A binder for this site on BlaI, a transcriptional regulator from Mycobacterium tuberculosis, faces a chemically mixed surface. Arginines and lysines lie among threonines, a glutamine and a few nonpolar side chains, and covering such a surface means paying for the water stripped from its charged and polar groups. Every structure and effect on binding reported here came from computation rather than experiment.

The target sequence was: MAKLTRLGDLERAVMDHLWSRTEPQTVRQVHEALSARRDLAYTTVMTVLQRLAKKNLVLQIRDDRAHRYAPVHGRDELVAGLMVDALAQAEDSGSRQAALVHFVERVGADEADALRRALAELEAGHGNRPPAGAATET

The starting design, a minibinder of 92 residues, was: SALGRIISKLIDLTEDFFRRLRRIREEGADMDEEELQEDIEFLEENFFWDFMDLLYSDDFIDSLIALGYSAGEVEDIIDDIIDARAAYVDSN

Modelled complex:
């Protein structure tokens, strides 16, 4: 089961915040941003960020005053990876292909393009994932 | 045993954390409150990180699996310990 890659509501809110920023964020910055809509303890935000880092969804950048956290992958890369993992758990390739087609039909154009590229790499063999932080495609 | 060593390390980390926290509070009586809070938050951040490293270590996980826990049960145990640690720190 994909429980290590499934995000709960707070984990998703944290990731959404990190994806909205261009710079790595401290625990305090994330807590301040999320506390506008949620009653959150500081230690709860700290725990979520560190758990995401143990799941390799976030990178902790160590500092001598306050550590910073940044997403390892962009949103589209994470979505594509979760779909590939879920499809890999299907029992046969026919079920994988049909589920994949239905999913692509429902996602937005930008996400569909990212997913289509990831699938092309998978179909060309088996793949190493593209390097994280690689150049923007032109 | 590997489990016993991990539990001992968790206890040692926790005792060290509270000893350092008490020292920061005692020495911080003259400090600016914001600086004091930042020092405490940094201590907490490093303590929580090291604590999680032990819980997610192969030694701890493999020890629990060897005792007969499923992967899902191991994850639940780790979550429960993390919650208990947070509650204990927040109450002290």
């Amino acid at each position: 089961m994909a429980k290590l890659t499934r995000l709960g509501d707070l984990e998703r809110a944290v990731m959404d915040h990190l994806w909205s920023r261009t710079e790595p964020q401290t625990v305090r910055q994330v807590h301040e941003a999320l506390s506008a809509r949620r009653d959150l303890a500081y230690t709860t935000v700290m725990t979520v960020l560190q758990r995401l880092a143990k799941k390799n969804l976030v990178l902790q950048i160590r500092d001598d005053r306050a550590h910073r956290y940044a997403p390892v992958h962009g949103r589209d890369e994470l979505v594509a990876g979760l779909m590939v993992d879920a499809l890999a758990q299907a029992e046969d390739s026919g079920s994988r292909q049909a589920a994949l087609v239905h999913f692509v039909e429902r996602v937005g154009a930008d996400e569909a393009d990212a997913l289509r590229r990831a699938l092309a790499e998978l179909e060309a063999g088996h793949g190493n994932r593209p390097p994280a932080g690689a150049a923007t495609e032109t | 045993s590997a489990l016993g060593r991990i539990i001992s390390k968790l206890i040692d980390l926790t005792e060290d954390f509270f000893r350092r926290l008490r020292r920061i509070r005692e020495e911080g009586a003259d400090m600016d409150e914001e600086e004091l809070q930042e020092d405490i938050e940094f201590l907490e951040e490093n303590f929580f990180w090291d604590f999680m490293d032990l819980l997610y270590s192969d030694d701890f996980i493999d020890s629990l699996i060897a005792l007969g826990y499923s992967a899902g049960e191991v994850e639940d145990i780790i979550d429960d310990i993390i919650d208990a640690r947070a509650a204990y720190v927040d109450s002290n």

Predicted binding by the E41T/I82D variant fell far behind that of the starting design. In the binder's second helix, E41 had formed a salt bridge with target R28 and rested against Y42, while I82, in the fourth helix, had only grazed target T47 and R51. Threonine cannot keep that salt bridge, but the variant had no reliable placement on the target, and neither mutation could be blamed alone.

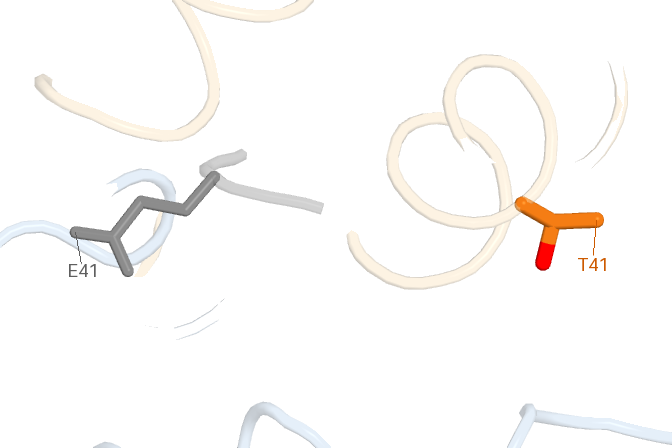
E41T is shown with the old binder laid onto the new pose, the old side chain gray and the new orange, and no target residue (blue in other close-ups) near enough to draw. The close-ups each come from a single predicted structure, whose polar contacts are dashed; the discussion ignores those that don't recur across predictions.

When the binder carried E41F/Y56W, its computed affinity fell sharply. Phenylalanine removed the charge that had paired with target R28, and tryptophan enlarged a second-helix residue that had lain against target K54. No dependable bound arrangement emerged. Both replacements of E41 were consistent with a need for its carboxylate, although neither was tested alone.

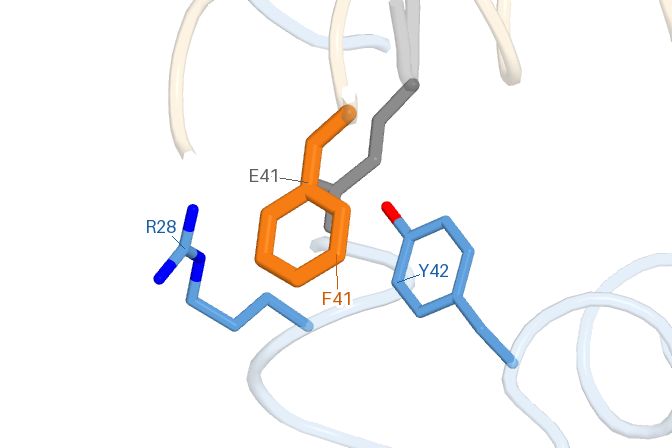
E41F is shown with target R28 and Y42.

E44M/E45D rendered the binder far less sticky toward the target in the model. Both second-helix glutamates had touched target M46, and E45 had also met H67 and made hydrogen bonds to Y69 and, through backbone, Q50. Aspartate keeps the charge but is one methylene shorter, so lost reach may have contributed. The new complex was too uncertain to confirm this.

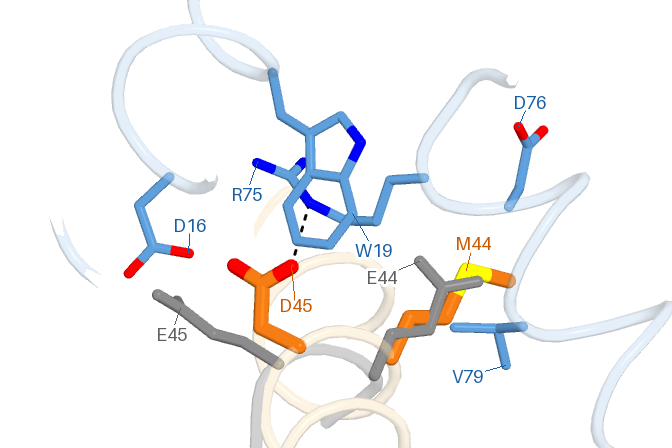
E44M and E45D are shown with target D16, W19, R75, D76 and V79, the old binder laid onto the new pose.

With M31E/M52R, predicted binding weakened greatly. Binder M31 lay in a loop without lasting target contact, whereas M52, in the second helix, had nestled among target T47, Q50 and K54. An arginine there would bring positive charge close to target R51 and K54. Repulsion was therefore plausible, though the variant could not be placed with confidence.

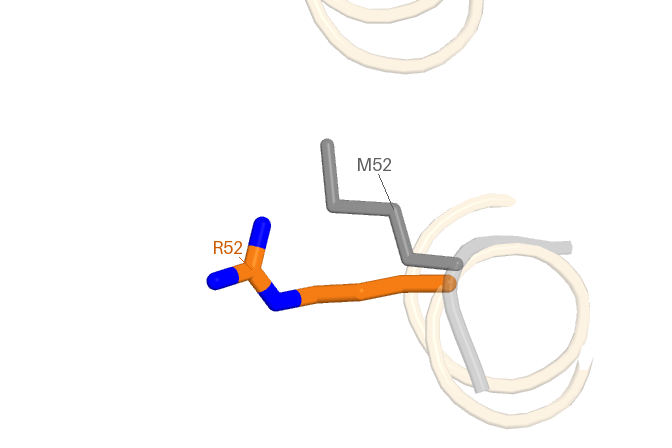
M52R is shown with the old binder laid onto the new pose and no target residue near enough to draw.

Modelled binding by W49H/D79W trailed that of the starting design by a wide margin. Binder W49, in the second helix, had spread across target Q50, A53, K54 and Q60, and D79, in the fourth, had paired with target R51. The mutations shrank an aromatic surface and removed a complementary charge, and either change might explain why no clear binding mode was found. The starting design remained the best so far.

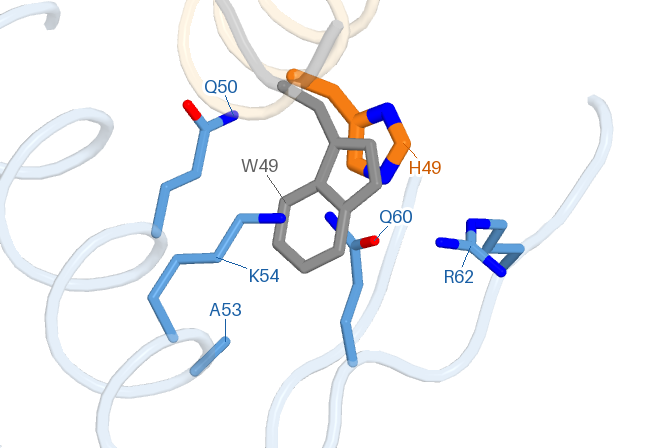
W49H is shown with target Q50, A53, K54, Q60 and R62.

Once the binder carried N46E/D53S, its predicted affinity rose. In the second helix, N46 had hydrogen-bonded to target R62 and H67; glutamate kept the bond to H67 and formed a salt bridge with R62. Binder position 53 made the opposite exchange, from a salt bridge to a hydrogen bond with target K54, and binder M52 lost touch with target T47. The new charge pair may have outweighed these losses. Both mutations were carried forward.

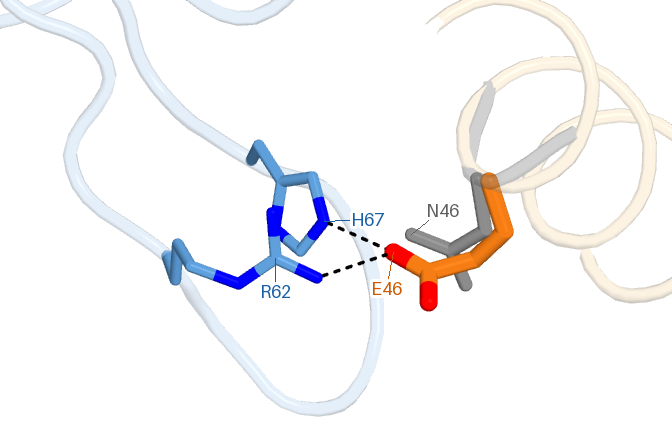
N46E is shown with target R62 and H67.

Adding D30G/A86V made the modelled binder stickier than the best design so far. Loop position 30 had no persistent target contact before or after. In the fourth helix, A86 had scarcely reached target T43 and T47, whereas valine settled against both, probably because its branched side chain could meet the threonine methyl groups. Binder F48 shifted from target T43 to T47, binder M52 regained T47, and binder I82 engaged target R51. Hydrogen bonds from binder E45 to the target H67 backbone and from binder R85 to target T47 were lost. Better packing seemed the likelier cause, although valine was not tested alone, and both mutations were kept.

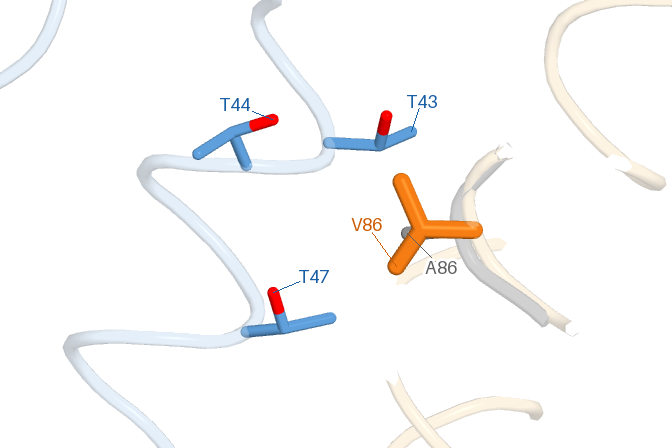
A86V is shown with target T43, T44 and T47.

With E15P/D39Q, computed binding held about steady. Neither position, in the first and second helices respectively, engaged the target consistently in either form. Elsewhere, binder E35 and E38 gained salt bridges to target R65 and binder E75 a hydrogen bond to target T5, while binder F42 lost target A66. The added polar contacts brought no evident benefit, and the mutations were not retained.

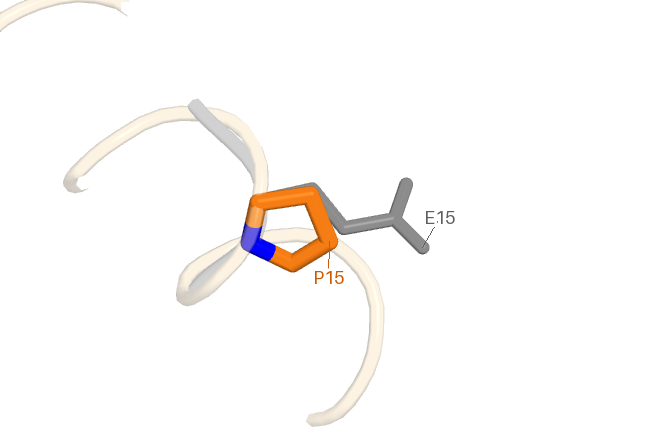
E15P is shown with no target residue near enough to draw.

Predicted binding by I40E/F42L/M52Q lagged far behind that of the best design so far. Of these second-helix positions, 40 made no stable target contact either way. F42 had lain along the target loop from D64 to H67, but leucine reached only R65, and nearby binder E46 lost its bonds to target R62 and H67. Glutamine at binder position 52 traded packing for hydrogen bonds to target Q50 and the T47 backbone. A looser hold on the loop and the cost of burying an amide could both have contributed.

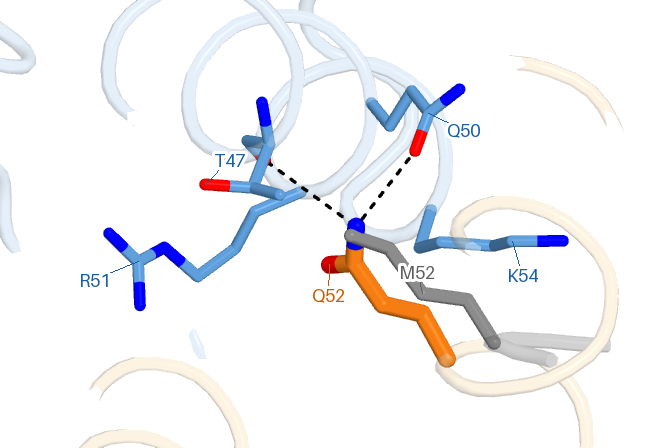
M52Q is shown with target T47, Q50, R51 and K54.

When the binder bore E44Q/M52L/A71E, its expected affinity rose slightly. Binder Q44 still leaned on target M46, so that contact did not require a charge. L52 kept methionine's contacts with target Q50, R51 and K54 but not T47, and position 71, in the fourth helix, gave up a glancing contact with target M1. These contacts did not explain the small gain. The variant became the best design so far.

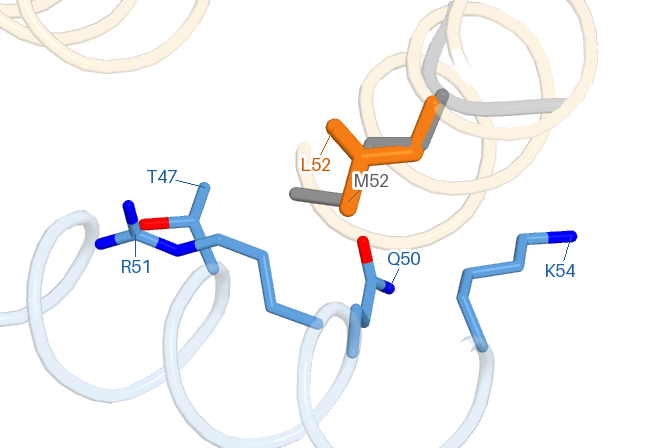
M52L is shown with target T47, Q50, R51 and K54.

L52Q/D90V left the binder less sticky in the prediction and was discarded. Glutamine again hydrogen-bonded to target Q50 and the T47 backbone, but of leucine's packing partners it kept only K54. In the fourth helix, valine lost the hydrogen bond from D90 to target T43 and hardly brushed that residue. New contacts with target M1 and K3 did not compensate. Both variants bearing Q52 had thus lost ground, suggesting that hydrogen bonds there were a poor substitute for nonpolar contact, though other mutations accompanied each.

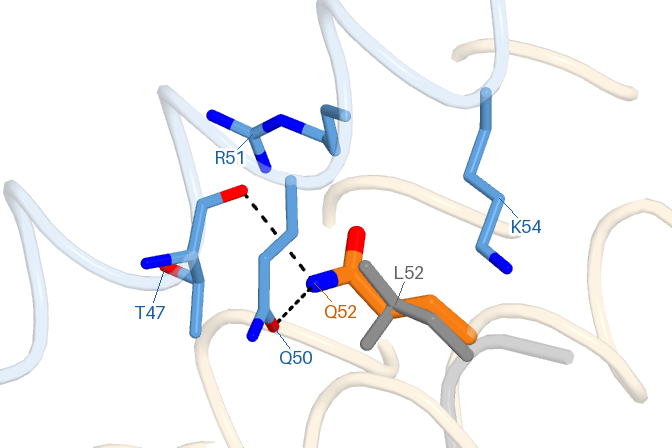
L52Q is shown with target T47, Q50, R51 and K54.

With S8E/L52I, modelled binding was essentially unchanged, and the pair was not adopted. Position 8, in the first helix, had no regular target partner. Isoleucine rested on target T47 instead of Q50, R51 and K54, while binder Y56 and E71 picked up target A2 and M1, respectively. Position 52 apparently tolerated another nonpolar shape.

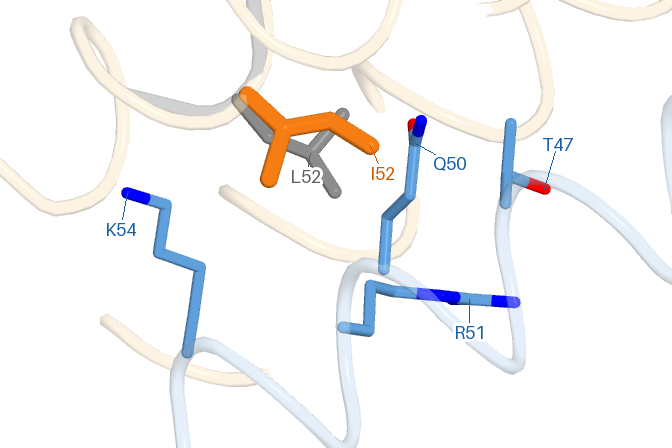
L52I is shown with target T47, Q50, R51 and K54.

Computed binding by W49H/L52G fell far short of that of the best design so far. Binder W49 and L52 had together covered the target helix around Q50 and K54, and the variant had no well-defined position on the target. Histidine offers less surface than tryptophan, and glycine both removes a side chain and tends to destabilize helices. As before, the effect of W49H could not be separated from its partner's.

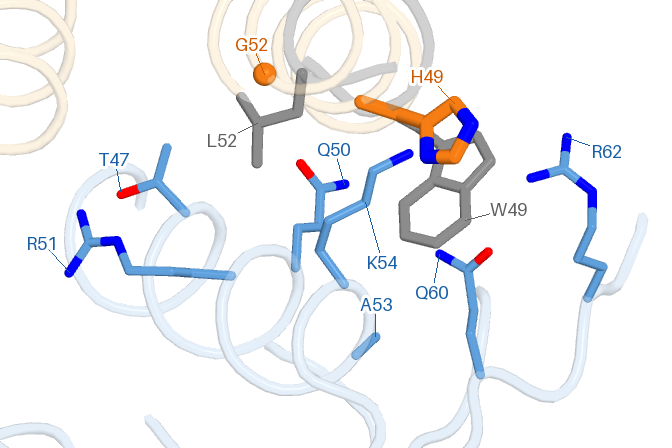
W49H and L52G are shown with target T47, Q50, R51, A53, K54, Q60 and R62.

When the binder carried F42D/D83Y, its predicted affinity dropped steeply. Aspartate replaced the ring that had lain on the target loop, potentially setting a like charge beside target D64. Tyrosine removed a salt bridge between fourth-helix D83 and target R51. No trustworthy complex was obtained, but the result suggested that a basic target need not welcome an acid at every position.

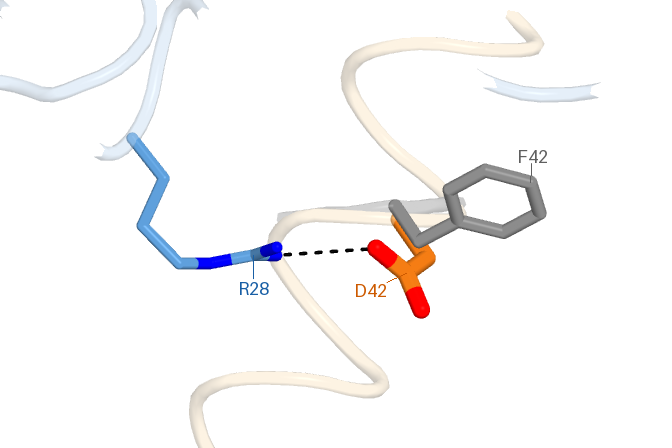
F42D is shown with target R28, the old binder laid onto the new pose.

L52M/R85K/D90N made the modelled binder neither appreciably more nor less sticky, and was not kept. Methionine lay against target T47, Q50 and R51, fourth-helix position 85 had no steady partner with either residue, and N90 preserved the hydrogen bond to target T43. Binder E75 moved its salt bridge from target K55 to R6, while target R51 lost its bridge to binder D83 and gained a hydrogen bond from binder Y56. Hydrogen bonding may therefore have mattered more than charge at position 90.

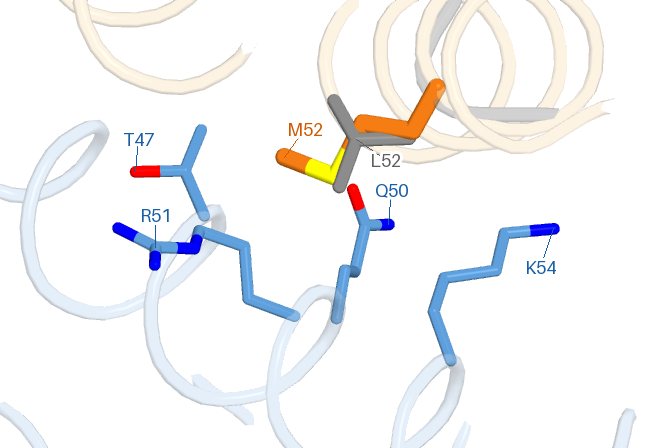
L52M is shown with target T47, Q50, R51 and K54.

The best design overall carried D30G/E44Q/N46E/M52L/D53S/A71E/A86V. Its interface was modelled with confidence, and it was predicted to bind far better than the starting design.

Its sequence was: SALGRIISKLIDLTEDFFRRLRRIREEGAGMDEEELQEDIEFLQEEFFWDFLSLLYSDDFIDSLIALGYSEGEVEDIIDDIIDARVAYVDSN

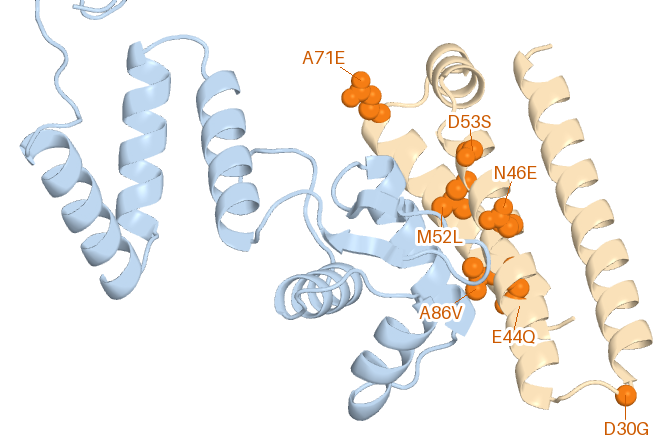
The final complex is shown with the target pale blue, the binder pale orange and the side chains that differ from the start as orange spheres.

Taken together, the predictions favored a binder whose second and fourth helices combined nonpolar packing with well-placed acids, although every variant combined mutations and single-position preferences remained inferences. The packing came from aromatic F42 on the target's D64–H67 loop, F48 and W49 on the target helix, a nonpolar leucine, methionine or isoleucine at position 52, and valine at 86 against target T43 and T47. Around these, binder E41 paired with target R28, E46 with R62, E75 with K55, and D79 and D83 with R51. A full-length glutamate at binder position 45 and hydrogen-bonding side chains at 53 and 90 completed the favored surface. The predictions disfavored variants that shrank the aromatics at 42 or 49, put arginine, glutamine or glycine at 52, or replaced the acids facing target R28 and R51.